The target is a transcription-repair-coupling factor C-terminal domain-containing protein from Gammaproteobacteria.

Target sequence: MPDVHTRLIMYKRIANAPSLQALDDIQVEMIDRFGLLPEQAEALIKTTELKLKATPLKIRKINFGAQGGYILFDEQGTIEPLKIVNLIQMQPSHYKLDGQNKLQLLLELPSFSERCQALETLLAQLSR

Starting binder: QPSLEMDLNSGDAIQRALEDLVDLQAAVIAAAEEDEELAEELEEELEEKLDEFEEMLEEYFNQ

The predicted pose of the binder on its target:
């Protein structure tokens, strides 16, 4: 891993990436410069990627833990109700709507990787 | 166990920690021109705080 100054610049560039394409370009550049990325950088890349995917869906907050969690949508009109209904109908043991703007995830997700994968899958389904 | 938390309407813990680190880095650079003893002290603090930031990221990944 490079020195403190260079590592901090890398983290700031990753976290502030304005798009998925910019994030991919940064990742390629960092691999070219430093070789294999450390786990810390990969974790930040994954969380940034998920934030960028969630933004167009008008998601305000995400909280996934070992026993599942929730997604909180913007108050004013977030996702078409039909997309949420279809998601719940296809996997009713996994998803439940709580009020008008909170989608609950009813899954055991014991690891960070599983939480990220579950979120990525959910975001992809809602983006169709 | 830490959860996967994101707040897309306001800054989250990661964003705030990074901003604090960038501010501390700027303080190190400024001190290096005028007060080498202070600059060394701030550099040690920067290294400690960056280690803490990296540990936070690792906890997300190594669950």
């Amino acid at each position: 891993m490079p020195d403190v100054h260079t590592r901090l610049i890398m983290y700031k560039r990753i976290a502030n990436a304005p798009s998925l394409q910019a994030l991919d370009d940064i990742q390629v550049e960092m691999i070219d410069r430093f070789g294999l990325l450390p786990e810390q950088a990969e974790a930040l890349i994954k969380t940034t990627e998920l934030k960028l995917k969630a933004t167009p869906l008008k998601i305000r907050k995400i909280n996934f833990g070992a026993q599942g969690g929730y997604i909180l949508f913007d108050e004013q009109g977030t996702i078409e109700p039909l997309k949420i209904v279809n998601l719940i109908q296809m996997q009713p043991s996994h998803y439940k709507l709580d009020g008008q703007n909170k989608l609950q995830l009813l899954l055991e997700l014991p690891s960070f990787s599983e939480r990220c994968q579950a979120l990525e899958t959910l975001l992809a389904q809602l983006s169709r | 166990q830490p959860s996967l938390e994101m707040d897309l309407n306001s800054g989250d813990a990661i964003q705030r920690a990074l901003e604090d680190l960038v501010d501390l880095q700027a303080a190190v650079i400024a001190a290096a021109e005028e007060d080498e003893e202070l600059a060394e002290e701030l550099e040690e603090e920067l290294e400690e705080k960056l280690d803490e930031f990296e540990e936070m990221l690792e906890e997300y990944f190594n669950q």

All structures and binding effects here are computed predictions, not measurements.

## Design 1: Ser3, Leu21, Gln25

Binder Ser3 hydrogen-bonds to target Asn63. In the binder's first helix, Leu21 and Gln25 touch target Leu8, and Gln25 hydrogen-bonds to target His5. How should p.Ser3Pro + p.Leu21Lys + p.Gln25Arg compare with the parent sequence, our best so far?

Result: Predicted binding is comparable, so the parent stays. Pro3 loses its hydrogen bond, but Lys21 and Arg25 preserve the helix contacts, probably because their long carbon stems can still pack.

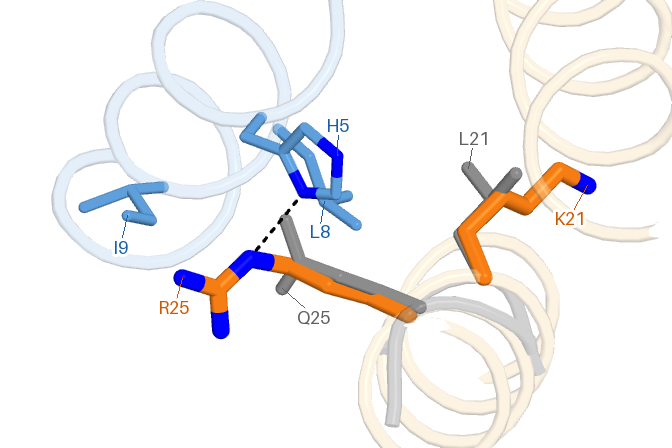
Mutations p.Gln25Arg and p.Leu21Lys by target His5, Leu8 and Ile9, with old side chains gray, new ones orange and target residues blue. These views use one predicted model apiece and draw its polar contacts as dashes; the text counts only contacts that most of the models share.

## Design 2: Ser3, Leu8

Ser3 bonds to target Asn63, while the binder's loop residue Leu8 nestles against target Lys51, Ala54, Thr55, Ile59 and Arg60. Does p.Ser3Trp + p.Leu8Gln alter recognition?

Result: Modelled recognition is essentially unchanged. Gln8 trades packing for a hydrogen bond to target Thr55, keeping the backbone bond to Arg60. Trp3 spreads over target Phe112, Arg115 and Cys116, but binder Leu4 loses the latter two, so gains may cancel losses.

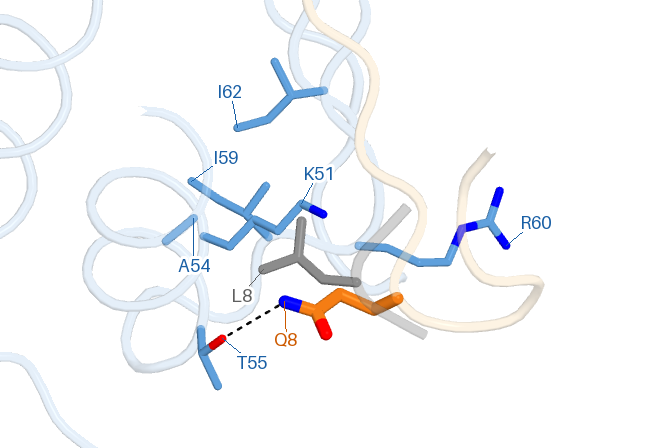
Mutation p.Leu8Gln near target Lys51, Thr55 and Arg60.

## Design 3: Ser3, Gln15, Asn62

Beyond Ser3's bond to target Asn63, these positions contribute little: Gln15 grazes target Ala15, Asn16 and Lys51, and Asn62 grazes Glu39. Is p.Ser3Asn + p.Gln15Arg + p.Asn62Trp better, worse or a tie?

Result: A predicted tie. Asn3 keeps the bond and Trp62 stays peripheral. Arg15 hydrogen-bonds to target Ala15 and Asn16, but repulsion from target Lys51 may offset that.

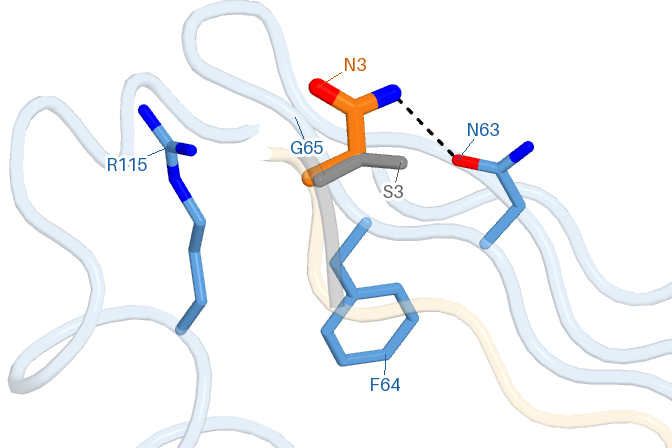
Mutation p.Ser3Asn beside target Asn63, Phe64 and Gly65.

## Design 4: Leu21, Gln63

Binder Leu21 rests on target Leu8, and the terminal Gln63 brushes target Pro110, Ser111 and Phe112. Does p.Leu21Phe + p.Gln63Lys gain or lose affinity?

Result: It loses a great deal of predicted affinity. Phe21 still meets target Leu8 and Lys63 still brushes Pro110, so the contacts don't explain the drop.

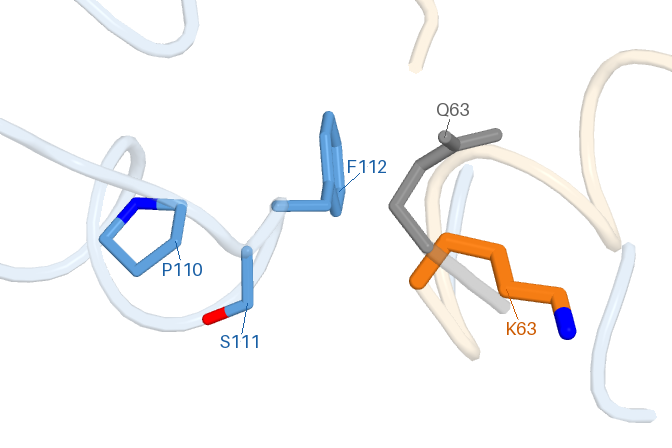
Mutation p.Gln63Lys near target Pro110, Ser111 and Phe112.

## Design 5: Gln1, Ile14

The binder's Gln1 hardly reaches target Arg115, and Ile14, in the first helix, only skims target Leu44. Would p.Gln1Ser + p.Ile14Met beat the parent?

Result: Most likely yes, by prediction, and it becomes the new parent. Ser1 hydrogen-bonds to target Arg115 and the Pro110 backbone, while Met14 settles against Leu44. Anchoring the terminus and extending a hydrophobic side chain could each help.

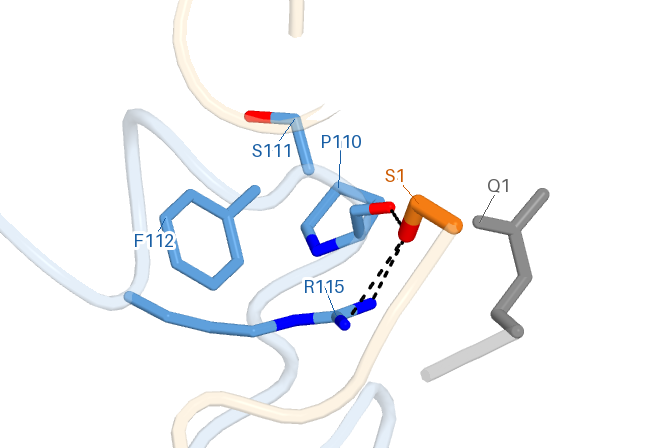
Mutation p.Gln1Ser near target Pro110 and Arg115.

## Design 6: Glu5, Met6, Glu54

On the binder's strand, Glu5 skims target Ile62 and Asn63, while Met6 lies among Thr47, Leu50, Lys51, Ile62 and Leu119. In the second helix, Glu54 salt-bridges to target Arg7 and hydrogen-bonds to Tyr11. Does p.Glu5Asp + p.Met6Leu + p.Glu54Phe raise, lower or preserve binding?

Result: It lowers predicted binding sharply, and no reliable complex emerges. Phenylalanine cannot make either of Glu54's polar interactions, a plausible cause.

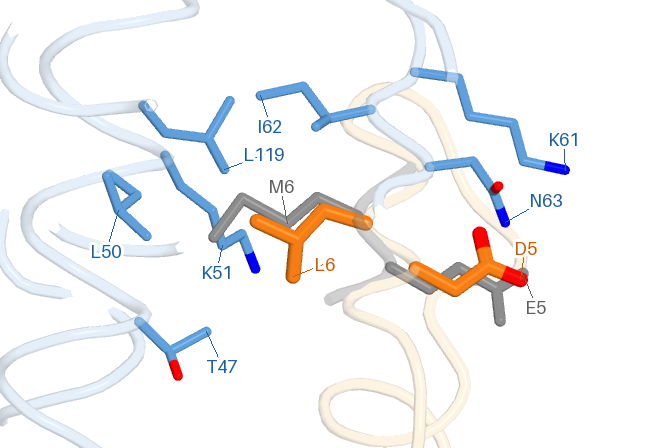
Mutations p.Met6Leu and p.Glu5Asp near target Leu50, Ile62 and Asn63.

## Design 7: Glu43, Phe53, Leu57

Along the second helix, Glu43 hydrogen-bonds to target His5, Phe53 leans on Tyr11, and Leu57 covers Gln40, Ala43 and Leu44. What should we expect from p.Glu43Met + p.Phe53Tyr + p.Leu57Val?

Result: Predicted binding is impaired. Tyr53 keeps its partner, but Met43 replaces a hydrogen bond with packing, and Val57 reaches only target Gln40. Binder Met14 also leaves target Leu44, suggesting that this hydrophobic patch is poorly covered.

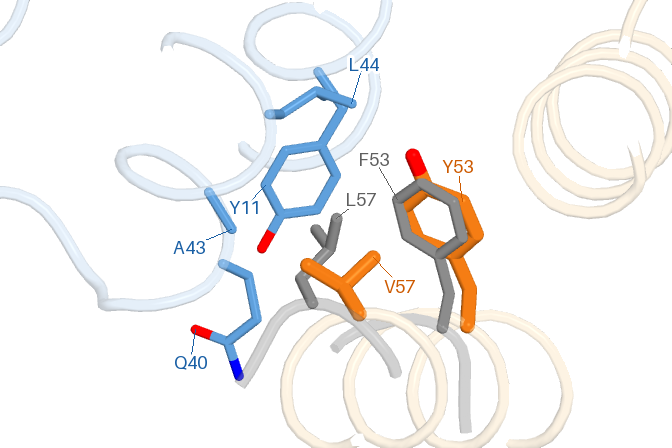
Mutations p.Leu57Val and p.Phe53Tyr near target Tyr11, Gln40 and Leu44.

## Design 8: Leu8, Leu57

Binder Leu8 touches target Lys51, Ile59 and Arg60, and Leu57 covers the Ala43 and Leu44 patch. How does p.Leu8Ile + p.Leu57Glu affect recognition?

Result: Modelled recognition worsens greatly. Ile8 retains the loop's contacts, whereas Glu57 makes little contact. A carboxylate beside a hydrophobic patch is the likelier culprit.

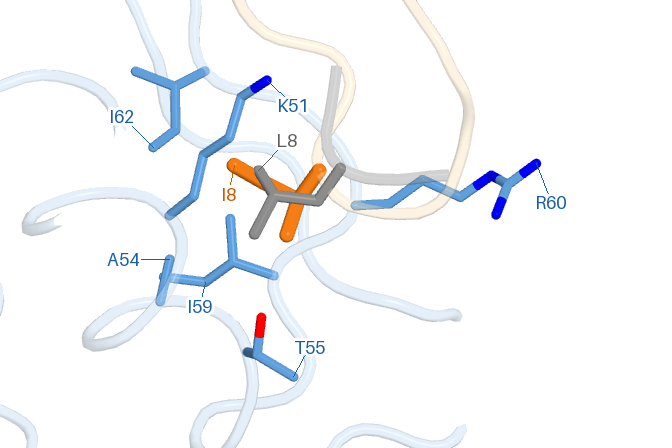
Mutation p.Leu8Ile near target Lys51, Ile59 and Arg60.

## Design 9: Ser3, Leu50, Glu54

Ser3 now only grazes the target around Asn63. Binder Leu50 sits on target Val4, Arg7 and Tyr11, and Glu54 bonds to the latter two. Better, worse or tie for p.Ser3Leu + p.Leu50Trp + p.Glu54Tyr?

Result: Far worse in the prediction. Leu3 stays marginal and Trp50 adds target Leu8. Tyr54 still bonds to target Tyr11 but loses the Arg7 salt bridge, although binder Glu47 forms one. The two bulky rings may crowd the site, since binder Phe53 leaves Tyr11.

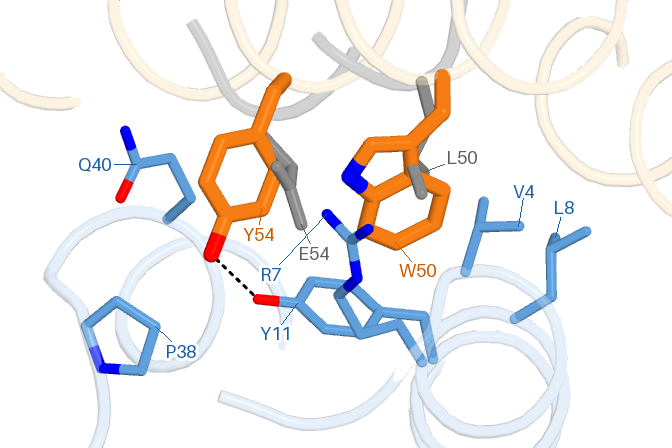
Mutations p.Leu50Trp and p.Glu54Tyr near target Arg7, Leu8 and Tyr11.

## Design 10: Leu8, Glu58, Gln63

Binder Leu8 lies against target Lys51, Ile59 and Arg60, Glu58 hydrogen-bonds to Gln40, and Gln63 touches Phe112. Does affinity move with p.Leu8Met + p.Glu58Leu + p.Gln63Asn?

Result: Predicted affinity is about the same. Met8 gives up target Ile59 but keeps its backbone bond, Leu58 rests on Glu39 and Gln40, and Asn63 makes a backbone bond to Phe112. These look like even trades.

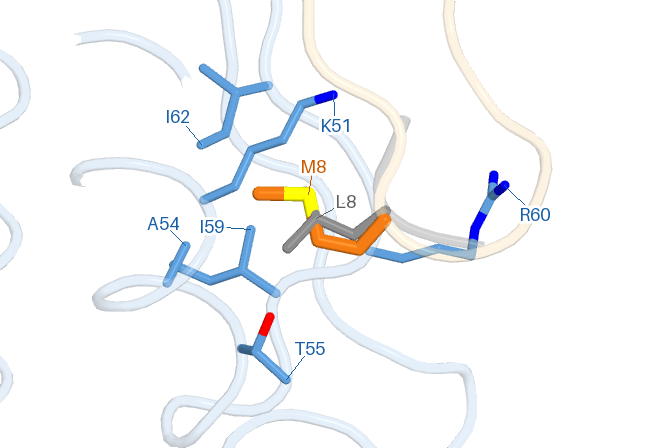
Mutation p.Leu8Met near target Lys51, Ile59 and Arg60.

## Design 11: Gln15, Gln25

Gln15 brushes target Ala15 and Asn16, while Gln25 bonds to target His5 and touches Leu8. Would p.Gln15Ser + p.Gln25Glu outperform the parent?

Result: Probably not; they are predicted to be even. Ser15 hydrogen-bonds to target Lys51, and Glu25 adds a salt bridge to Lys12 while losing the bond to the His5 backbone. New polar pairs may barely repay the cost of shedding water.

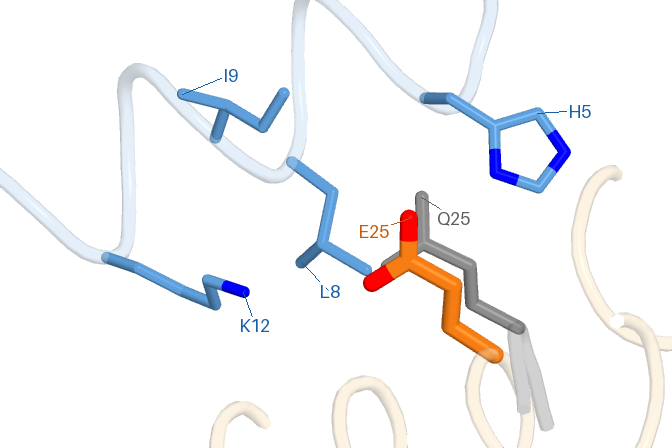
Mutation p.Gln25Glu near target His5, Leu8 and Lys12.

## Design 12: Glu5, Leu18, Glu43

Glu5 skims target Ile62 and Asn63, Leu18 presses on target Tyr11, and Glu43 bonds to His5. What does p.Glu5Thr + p.Leu18Met + p.Glu43Gln do to binding?

Result: It lowers predicted binding steeply. Thr5 remains marginal and Met18 adds target Lys12, but Gln43 lets go of His5, and binder Gln25 and Val28 lose contacts there too. A looser hold on His5 may contribute.

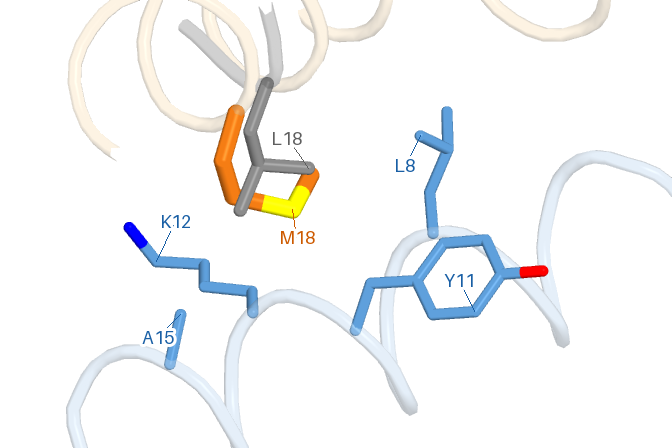
Mutation p.Leu18Met near target Tyr11 and Lys12.

## Design 13: Leu8, Phe53, Glu58

Binder Leu8 meets target Lys51, Ile59 and Arg60, Phe53 meets Tyr11, and Glu58 bonds to Gln40. How should p.Leu8Glu + p.Phe53Asp + p.Glu58Asp fare?

Result: Predicted binding is severely impaired, with no trustworthy arrangement to inspect. Putting charges in place of two hydrophobic side chains probably costs packing and may destabilise the binder itself.

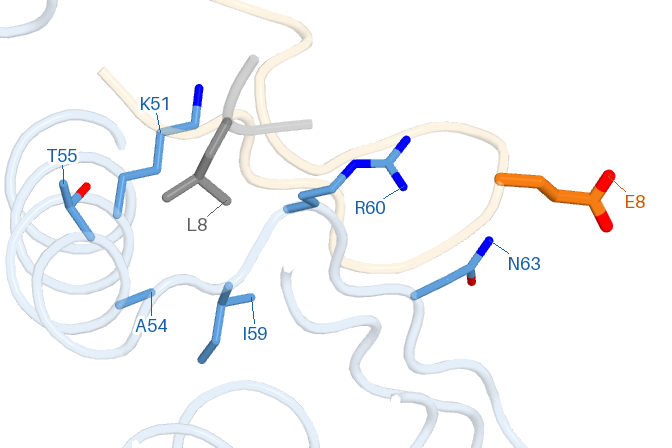
Mutation p.Leu8Glu, overlaid on the parent's pose, near target Lys51, Ile59 and Arg60.

## Design 14: Leu18, Leu46, Leu57

These binder leucines cover target Tyr11, Val4 and the Leu44 patch, respectively. Does recognition change with p.Leu18Glu + p.Leu46Ile + p.Leu57Gln?

Result: Modelled recognition is much worse, and the binder cannot be placed with confidence. Polar groups at 18 and 57 likely suit these greasy surfaces poorly.

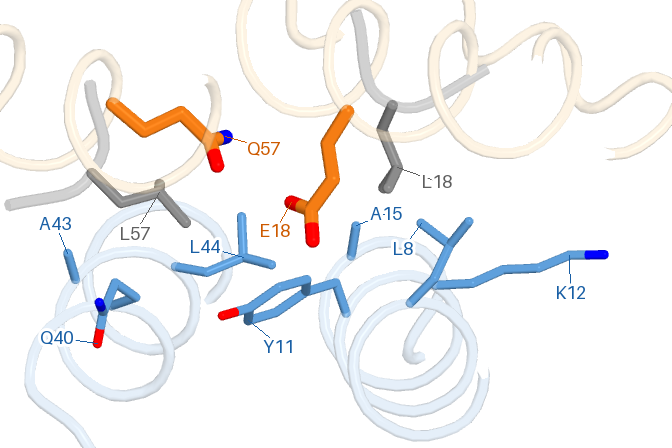
Mutations p.Leu57Gln and p.Leu18Glu, overlaid on the parent's pose, near target Tyr11, Ala43 and Leu44.

## Design 15: Met6, Leu50, Phe53

Met6 occupies the pocket around target Ile62 and Leu119. Binder Leu50 touches target Val4, Arg7 and Tyr11, and Phe53 shares Tyr11. Is p.Met6Leu + p.Leu50Met + p.Phe53Leu better, worse or level?

Result: A computed tie. Leu6 loses target Leu119 and Leu53 scarcely reaches Tyr11, while Met50 gains Leu8, perhaps compensating. Leucine's acceptance at position 6 points suspicion for design 6 toward its other mutations.

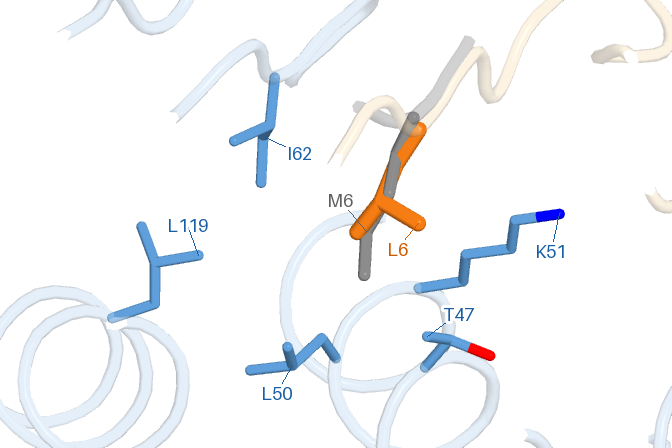
Mutation p.Met6Leu among target Thr47, Leu50, Ile62 and Leu119.

## Design 16: Leu4, Met6

Binder Leu4 and Met6 make backbone hydrogen bonds to target Phe64 and Ile62, and their side chains pack into the surface around Leu119. Is affinity gained or lost with p.Leu4Pro + p.Met6Phe?

Result: Predicted affinity falls. Phe6 contacts target Leu50, Phe112 and Leu119, but both backbone bonds vanish, as does binder Leu8's bond to target Arg60. Proline lacks an amide hydrogen, which probably helps break the strand pairing.

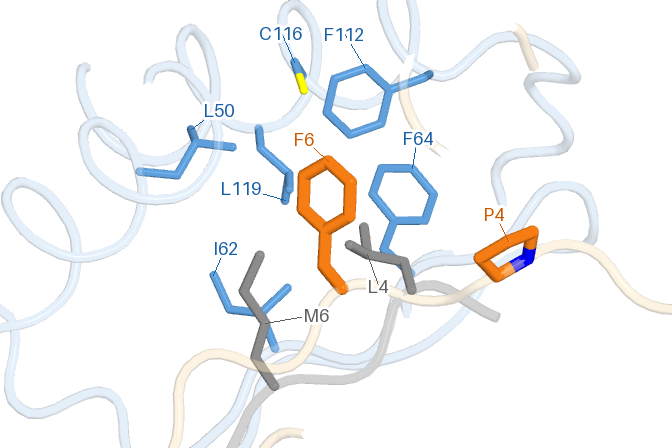
Mutations p.Met6Phe and p.Leu4Pro, with the parent overlaid on the new pose, near target Ile62, Phe64 and Leu119.

## Design 17: Ser3, Leu57

Ser3 lies loosely by target Asn63 and Phe64, and Leu57 spans Gln40, Ala43 and Leu44. Would p.Ser3Asp + p.Leu57Arg beat the parent?

Result: Probably not; it is predicted to fall far short. Asp3 touches target Phe64, but Arg57 keeps only Gln40, and binder Glu58 loses its bond there. Once again, uncovering the hydrophobic patch looks costly.

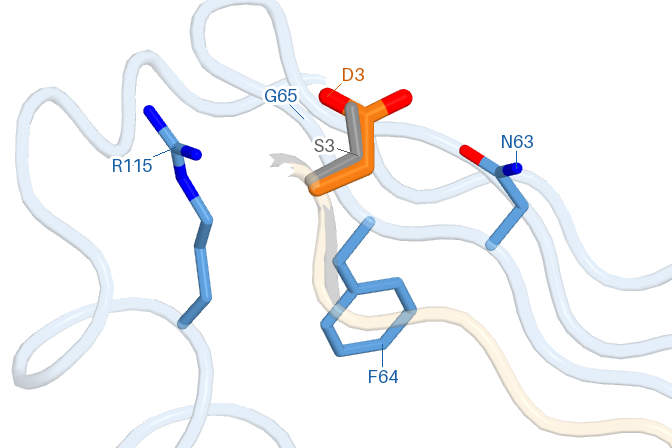
Mutation p.Ser3Asp near target Asn63, Phe64 and Arg115.

## Design 18: Val22, Leu50, Phe61

Val22 rests on target Lys12, binder Leu50 on target Val4, Arg7 and Tyr11, and Phe61 on Glu39, Glu42 and Ala43. Does p.Val22Ile + p.Leu50Met + p.Phe61Val raise, lower or preserve binding?

Result: It raises predicted binding, and these mutations are kept. Ile22 stays on target Lys12, Met50 adds Leu8, and Val61 leaves the glutamates to sit on Ala43 and Phe112. Binder Asp7 also gains a salt bridge to target Lys61. Better-matched hydrophobic packing may explain the gain, though no mutation is isolated.

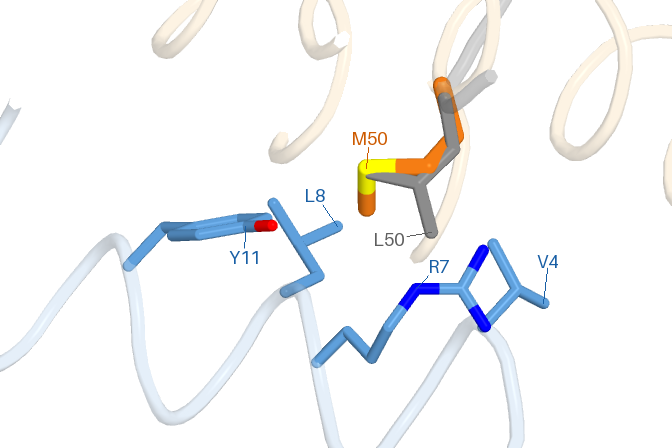
Mutation p.Leu50Met among target Val4, Arg7, Leu8 and Tyr11.

## What the target wants

The best predicted binder is design 18, carrying p.Gln1Ser + p.Ile14Met + p.Val22Ile + p.Leu50Met + p.Phe61Val.

Final sequence: SPSLEMDLNSGDAMQRALEDLIDLQAAVIAAAEEDEELAEELEEELEEKMDEFEEMLEEYVNQ

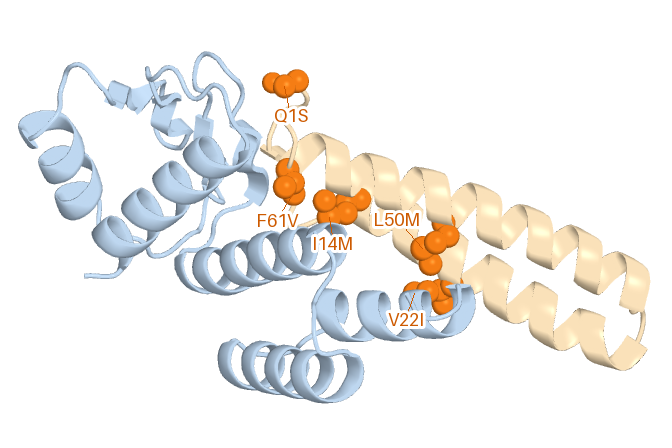
The final complex, with the target pale blue, the binder pale orange and mutated side chains as orange spheres.

The predictions favor a binder whose residues 4, 6 and 8 pair through their backbones with target Phe64, Ile62 and Arg60. Keep leucine at 4 and methionine or leucine at 6, and avoid proline in the strand.

On the helices, they favor aliphatic side chains: Met14 and Leu57 over target Leu44, Leu18 and Met50 against Tyr11, Ile22 on Lys12, and Val61 by Ala43 and Phe112. They also favor keeping binder Glu54 for target Arg7 and Tyr11, and binder Glu43 for target His5.

Every design replacing Leu18, Glu43, Glu54 or Leu57 has weaker predicted binding, though always alongside other mutations. Be especially wary of polar or smaller residues at 57 and aromatic rings at 54. Binder positions 15 and 25 appear more forgiving, but extra polar contacts there bring no predicted gain.